Engineer: What surface does this nanobody cover on its target, a bacterial thioredoxin-like fold domain-containing protein?

Target: MSKVKVEFINTCSCCEEYGRIIRSVASGHGDKVEVKIYIAGKDFDYLKKYGPVTRGTMIINGEKRLDTLSREIIEKAVTDALARSGD

Starting nanobody: QVQLQESGGGLVQAGGSLRLSCAASGRTFSILMMGWFRQAPGKEREFVAAINWSGGSTNYADSVKGRFTISRDNAKNTVYLQMNSLKPEDTAVYYCAALARVSSSGLAAYWGQGTQVTVSS

Analyst: It covers a helical stretch around the target's Phe44, Leu47 and Lys48, and loops carrying Thr11, Gly41 and Pro52. Every structure and binding effect here is computed, not measured. Numbering is sequential along each chain, not by an antibody scheme. Mutations are always in the binder, and each mutant is compared with the template, the best design so far.

Engineer: I'm tempted to drop Leu32 to Glu with Ala109 to Gly. Would I miss a better binder?

Analyst: No, predicted binding falls sharply. In the template, these residues rest against the target's Gly41 and Pro52, respectively. Losing nonpolar contact at both may be costly, but the mutant yields no reliable pose to inspect.

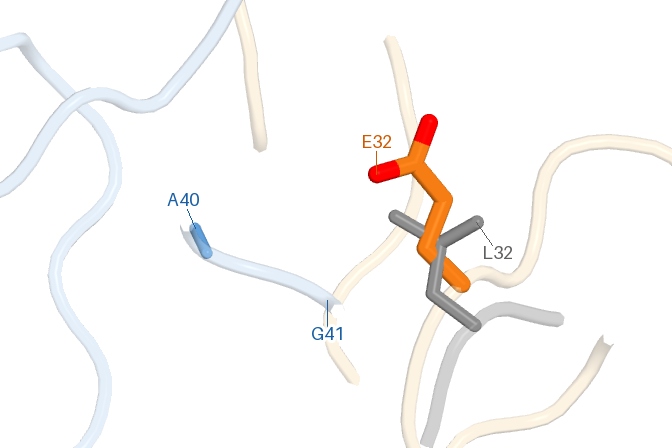
Leu32 to Glu near the target's Ala40 and Gly41, with the old side chain gray, the new one orange and target residues blue. These views use one predicted model apiece and draw its polar contacts as dashes; the text goes by what most predictions agree on, which may be fewer bonds.

Engineer: Is the mutant with Ile51 to Val and Asn52 to Gly worse?

Analyst: No, it is predicted to be better and becomes the template. These CDR2 mutations give up Asn52's hydrogen bond to the target's Gly41 backbone. Both new residues only graze the target's Phe44, but binder Ser57 now lies against it. Less bulk may let the loop settle, though neither mutation is isolated.

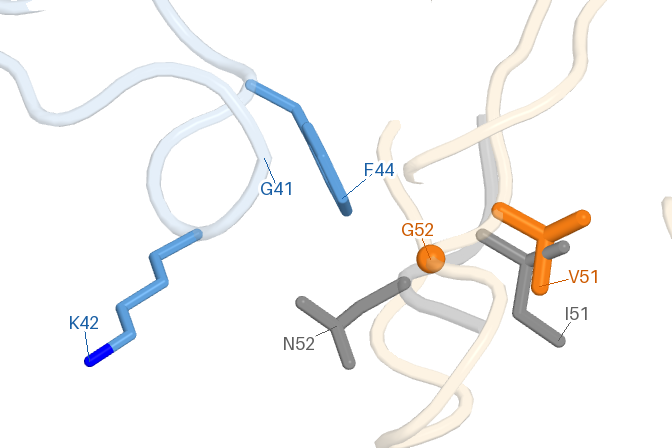
Asn52 to Gly and Ile51 to Val, with the target's Gly41, Lys42 and Phe44.

Engineer: True or false: Asn59 to Gly strengthens binding.

Analyst: True, by prediction, so it carries forward. Asn59's hydrogen bond to the target's Asp45 goes, as does most of its contact with Phe44. However, binder Ala50 now meets that ring, and Arg101 reaches the target's Cys12. I infer that making room outweighs the lost bond.

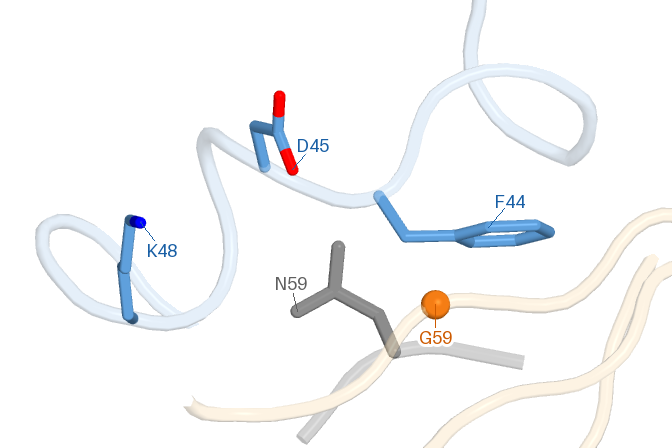
Asn59 to Gly, with the target's Phe44, Asp45 and Lys48.

Engineer: Would I miss anything by skipping the mutant combining Leu32 to Phe, Ser57 to His, Arg101 to Phe and Leu107 to Gly?

Analyst: No, modelled binding declines. His57 and Phe101 find new packing, but Arg101's hydrogen bond to the target's Thr11 backbone disappears. Gly107 keeps the backbone bond to the target's Thr54 while losing leucine's packing, and Phe32 makes no lasting contact. The blame can't be divided.

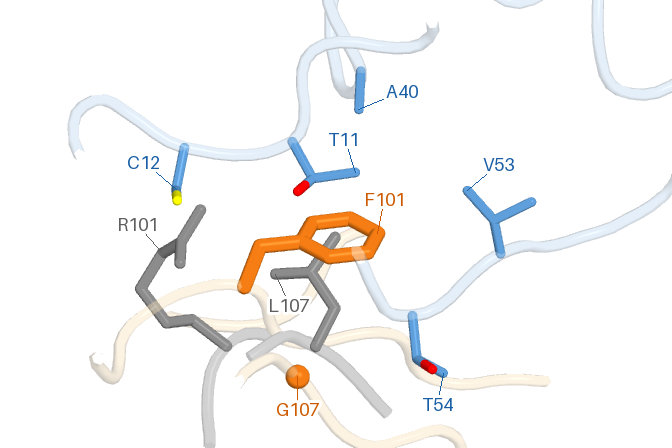
Arg101 to Phe and Leu107 to Gly, with the target's Thr11, Cys12, Ala40 and Thr54.

Engineer: Does combining Leu32 to Ile, Ser104 to Arg, Ser105 to Arg and Ala109 to Val weaken binding?

Analyst: No, the prediction improves, and all four join the template. Ile32 in CDR1 sits firmly against the target's Ala40 and Gly41, as Arg105 in CDR3 does against Cys12 and Cys14, where the old residues only brushed past. Arg104 stays peripheral, and Val109 keeps contact with the target's Pro52. Fuller packing may explain the shared gain.

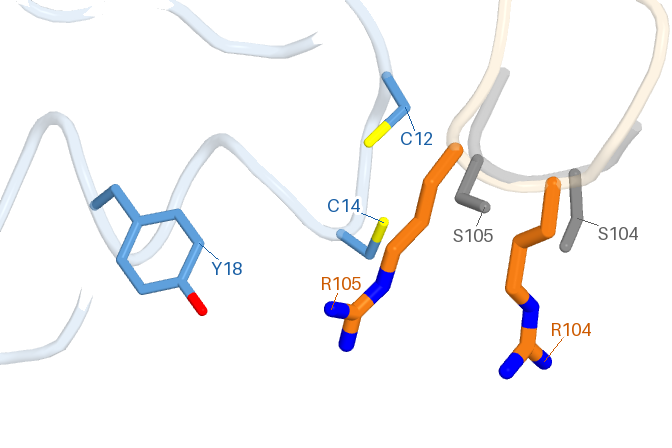
Ser104 to Arg and Ser105 to Arg, with the target's Cys12, Cys14 and Tyr18.

Engineer: True or false: Val51 to Leu improves binding.

Analyst: False; predicted binding is essentially unchanged, so valine stays. Either side chain only skims the target's Phe44, suggesting this position contributes little directly.

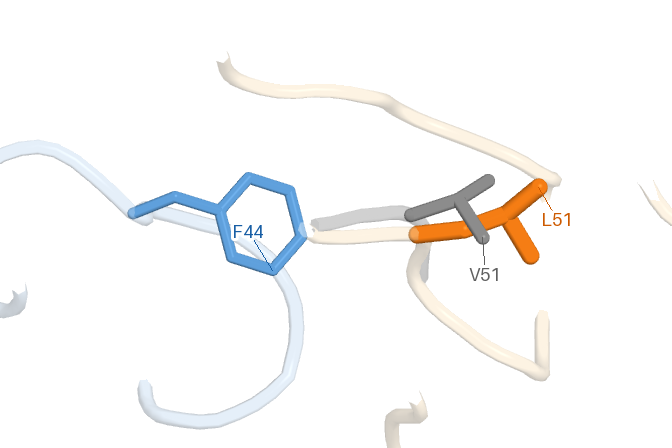
Val51 to Leu beside the target's Phe44.

Engineer: Would dropping Gly52 to Ile cost me a better binder?

Analyst: No, computed binding weakens. Unlike glycine, isoleucine presses against the target's Gly41, Lys42 and Phe44. But binder Ile32 and Met33 lose contact with the target's Ala40 and Phe44, respectively, and Ser57 loses a hydrogen bond to its Lys42 backbone. The added bulk seems to displace its neighbours.

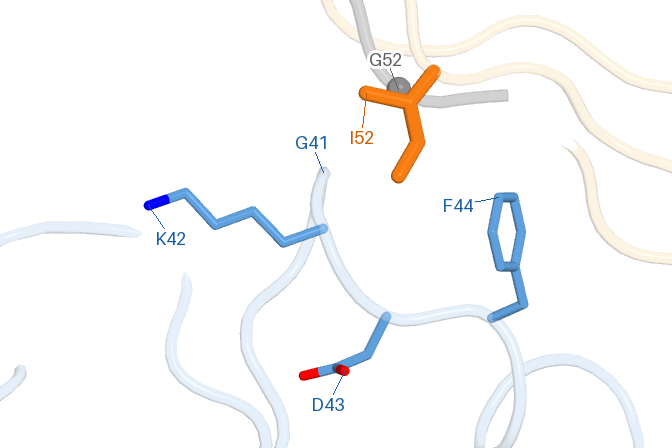
Gly52 to Ile, with the target's Gly41, Lys42, Asp43 and Phe44.

Engineer: Is the mutant with Ile32 to Thr, Arg101 to Leu, Arg104 to Ser and Gly106 to Arg worse?

Analyst: Yes, it is predicted to be worse. Thr32 retains little of isoleucine's packing, Leu101 loses arginine's hold on the target's Thr11 and Cys12, and Ser104 remains marginal. Arg106 also brings positive charge near the target's Arg55. Any of these could contribute.

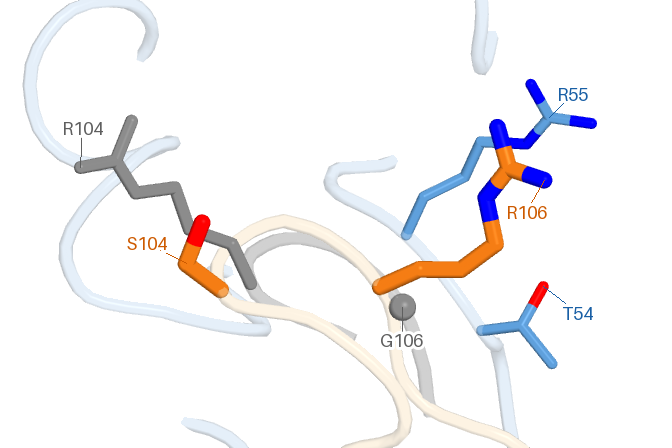
Arg104 to Ser and Gly106 to Arg, with the target's Thr54 and Arg55.

Engineer: True or false: Val109 to Phe tightens binding.

Analyst: False; modelled binding is much weaker. Both residues meet the target's Pro52, while binder Ile32 loses contact with the target's Ala40. The ring may be too large here, though the contacts hardly explain so steep a fall.

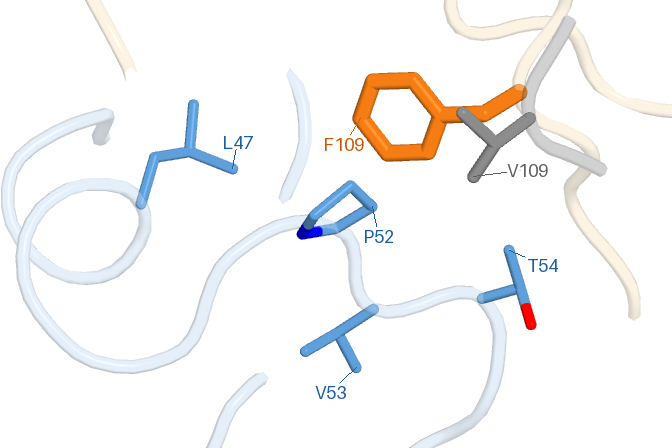
Val109 to Phe, with the target's Leu47, Pro52, Val53 and Thr54.

Engineer: Suppose I leave out Thr58 to Asp with Gly59 to Leu, Arg101 to Ser and Arg105 to Pro. Do I lose a better binder?

Analyst: No, expected binding drops. Asp58 and Ser101 make no stable contact, and Pro105 leaves the target's Cys12 and Cys14 for Thr54 and Arg55. Leu59 reaches the target's Asp45 and Lys48, but binder Ala50 loses the target's Phe44. Releasing the cysteine loop is one plausible cause.

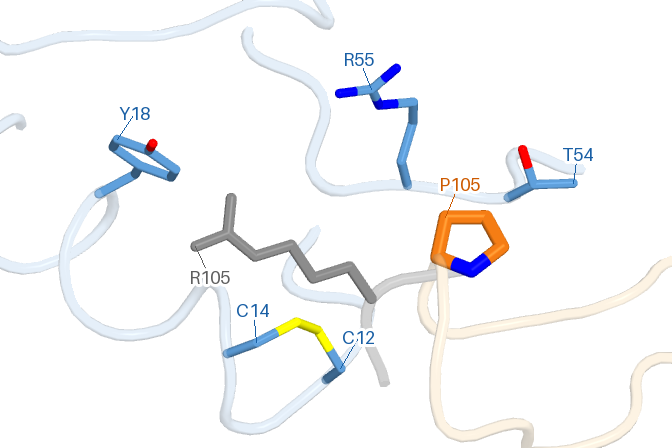
Arg105 to Pro, with the target's Cys12, Cys14, Thr54 and Arg55.

Engineer: Is the Leu99 to Gln mutant a weaker binder?

Analyst: No, it is predicted to be stronger and becomes the template. Leucine in CDR3 hardly reaches the target's Ala40 and Val53. Glutamine lies against its Pro52 and hydrogen-bonds to the Val53 backbone, while binder Arg101 and Arg104 gain contacts with the target's Ser13. A polar tip probably suits that available backbone group.

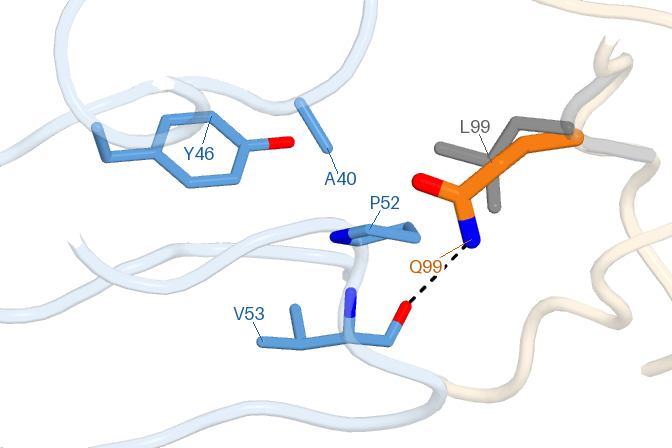
Leu99 to Gln, with the target's Ala40, Tyr46, Pro52 and Val53.

Engineer: True or false: Arg105 to Lys strengthens binding.

Analyst: False; the prediction hardly moves, so arginine stays. Lysine keeps the backbone hydrogen bond to the target's Thr11 and the packing against Cys12, but loses the salt bridges to Glu16 and Glu17. Those apparently add little, as is common for exposed ion pairs.

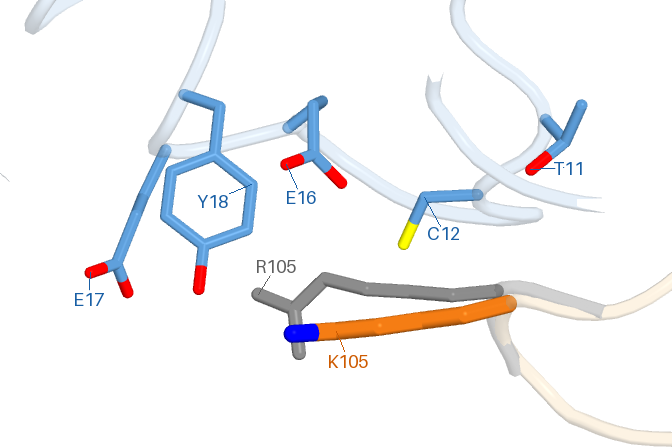
Arg105 to Lys, with the target's Thr11, Cys12, Glu16 and Glu17.

Engineer: I'm inclined to cut Arg104 to Lys. Would I miss an improvement?

Analyst: No, computed binding is about the same, and the template stands. Both long side chains lie along the target's Cys12 and Cys14, and both backbones bond to Ser13. Lysine's additional hydrogen bonding there brings no evident benefit.

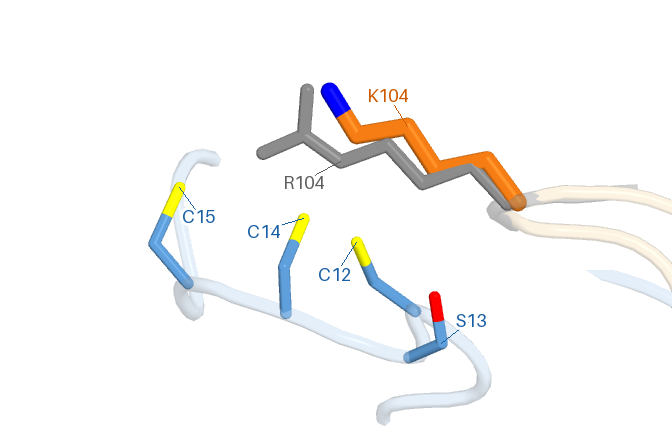
Arg104 to Lys, with the target's Cys12, Ser13 and Cys14.

Engineer: Is Gln99 to Glu worse than the template?

Analyst: No, it is predicted to be equivalent, so glutamine remains. Glutamate preserves the contacts with the target's Pro52 and Val53 and adds a hydrogen bond to Tyr46. The cost of partly burying a charge may offset that bond.

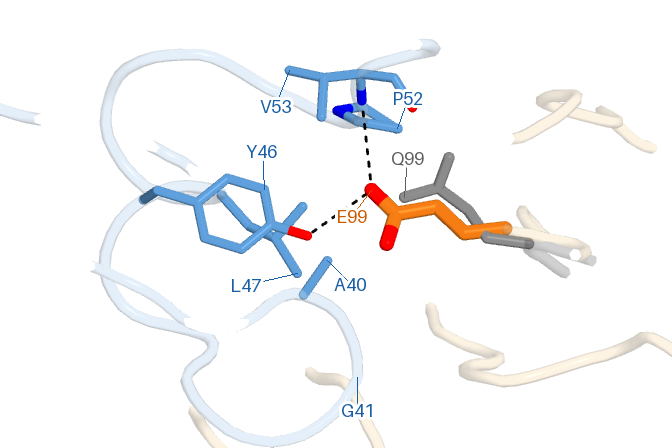
Gln99 to Glu, with the target's Tyr46, Pro52 and Val53.

Engineer: True or false: Val51 to Phe, Gly52 to Arg, Arg104 to Leu and Val109 to Ser together improve binding.

Analyst: False; predicted binding is far weaker, with no trustworthy pose. The template has small residues beside the target's Phe44, Arg104 on its cysteine loop and Val109 against its Pro52. Crowding at binder position 52 would fit the isoleucine result, but that is conjecture.

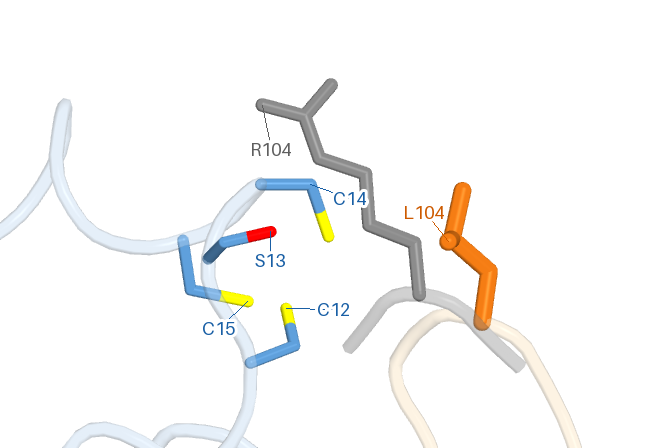
Arg104 to Leu, with the target's Cys12, Ser13 and Cys14.

Engineer: Would I miss a better binder by dropping Met33 to Leu with Ser57 to Asn, Gly59 to Asn and Leu107 to Ile?

Analyst: No, modelled binding falls steeply. Leu33 loses methionine's contact with the target's Gly41, Asn57 lacks serine's bond to the Lys42 backbone, and binder Arg104 loses its hold on the target's Ser13 and Cys14. Ile107 keeps the backbone bond to the target's Thr54. Asn59 regains the target's Asp45, but reverses a favorable mutation, which may explain part of the fall.

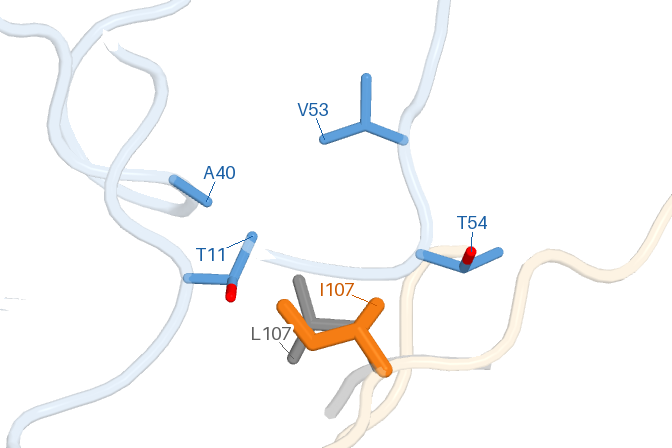
Leu107 to Ile, with the target's Thr11, Ala40, Val53 and Thr54.

Engineer: Which design comes out best overall?

Analyst: The template carrying Ile32, Val51, Gly52, Gly59, Gln99, Arg104, Arg105 and Val109. It is predicted to bind far better than the start, with a confidently modelled interface.

Final nanobody: QVQLQESGGGLVQAGGSLRLSCAASGRTFSIIMMGWFRQAPGKEREFVAAVGWSGGSTGYADSVKGRFTISRDNAKNTVYLQMNSLKPEDTAVYYCAAQARVSRRGLAVYWGQGTQVTVSS

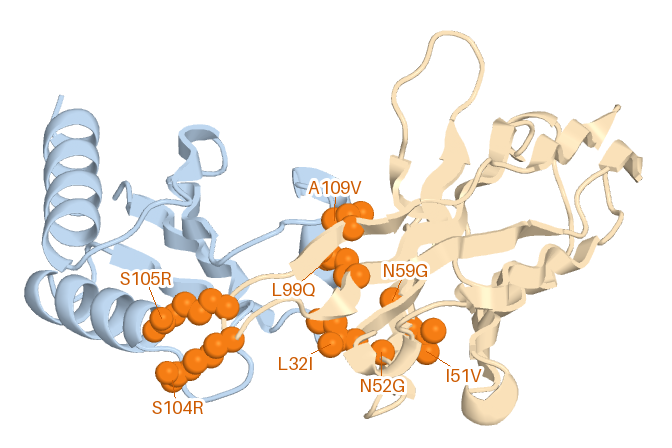
The final complex, with the target pale blue, the binder pale orange and side chains that differ from the start as orange spheres.

Engineer: So what does this target want from a binder?

Analyst: Around the target's Ala40 to Phe44, the predictions favor nonpolar packing from binder Ile32, Met33 and Ala50, a hydrogen bond from Ser57, and glycines at 52 and 59. Framework Phe47 and Asp62 meet the target's Lys48, while Phe37, Trp111 and a compact Val109 cover its Pro52.

They also favor engaging the target's backbone: glutamine or glutamate at binder position 99 for Val53, Leu107 for Thr54, and Arg101 for Thr11. Arginine or lysine at 104 and 105 suits the cysteine loop. Avoid bulk at 52, asparagine at 59 and a large ring at 109. Replacing Arg101 also looks risky, although that evidence comes only from combined mutations.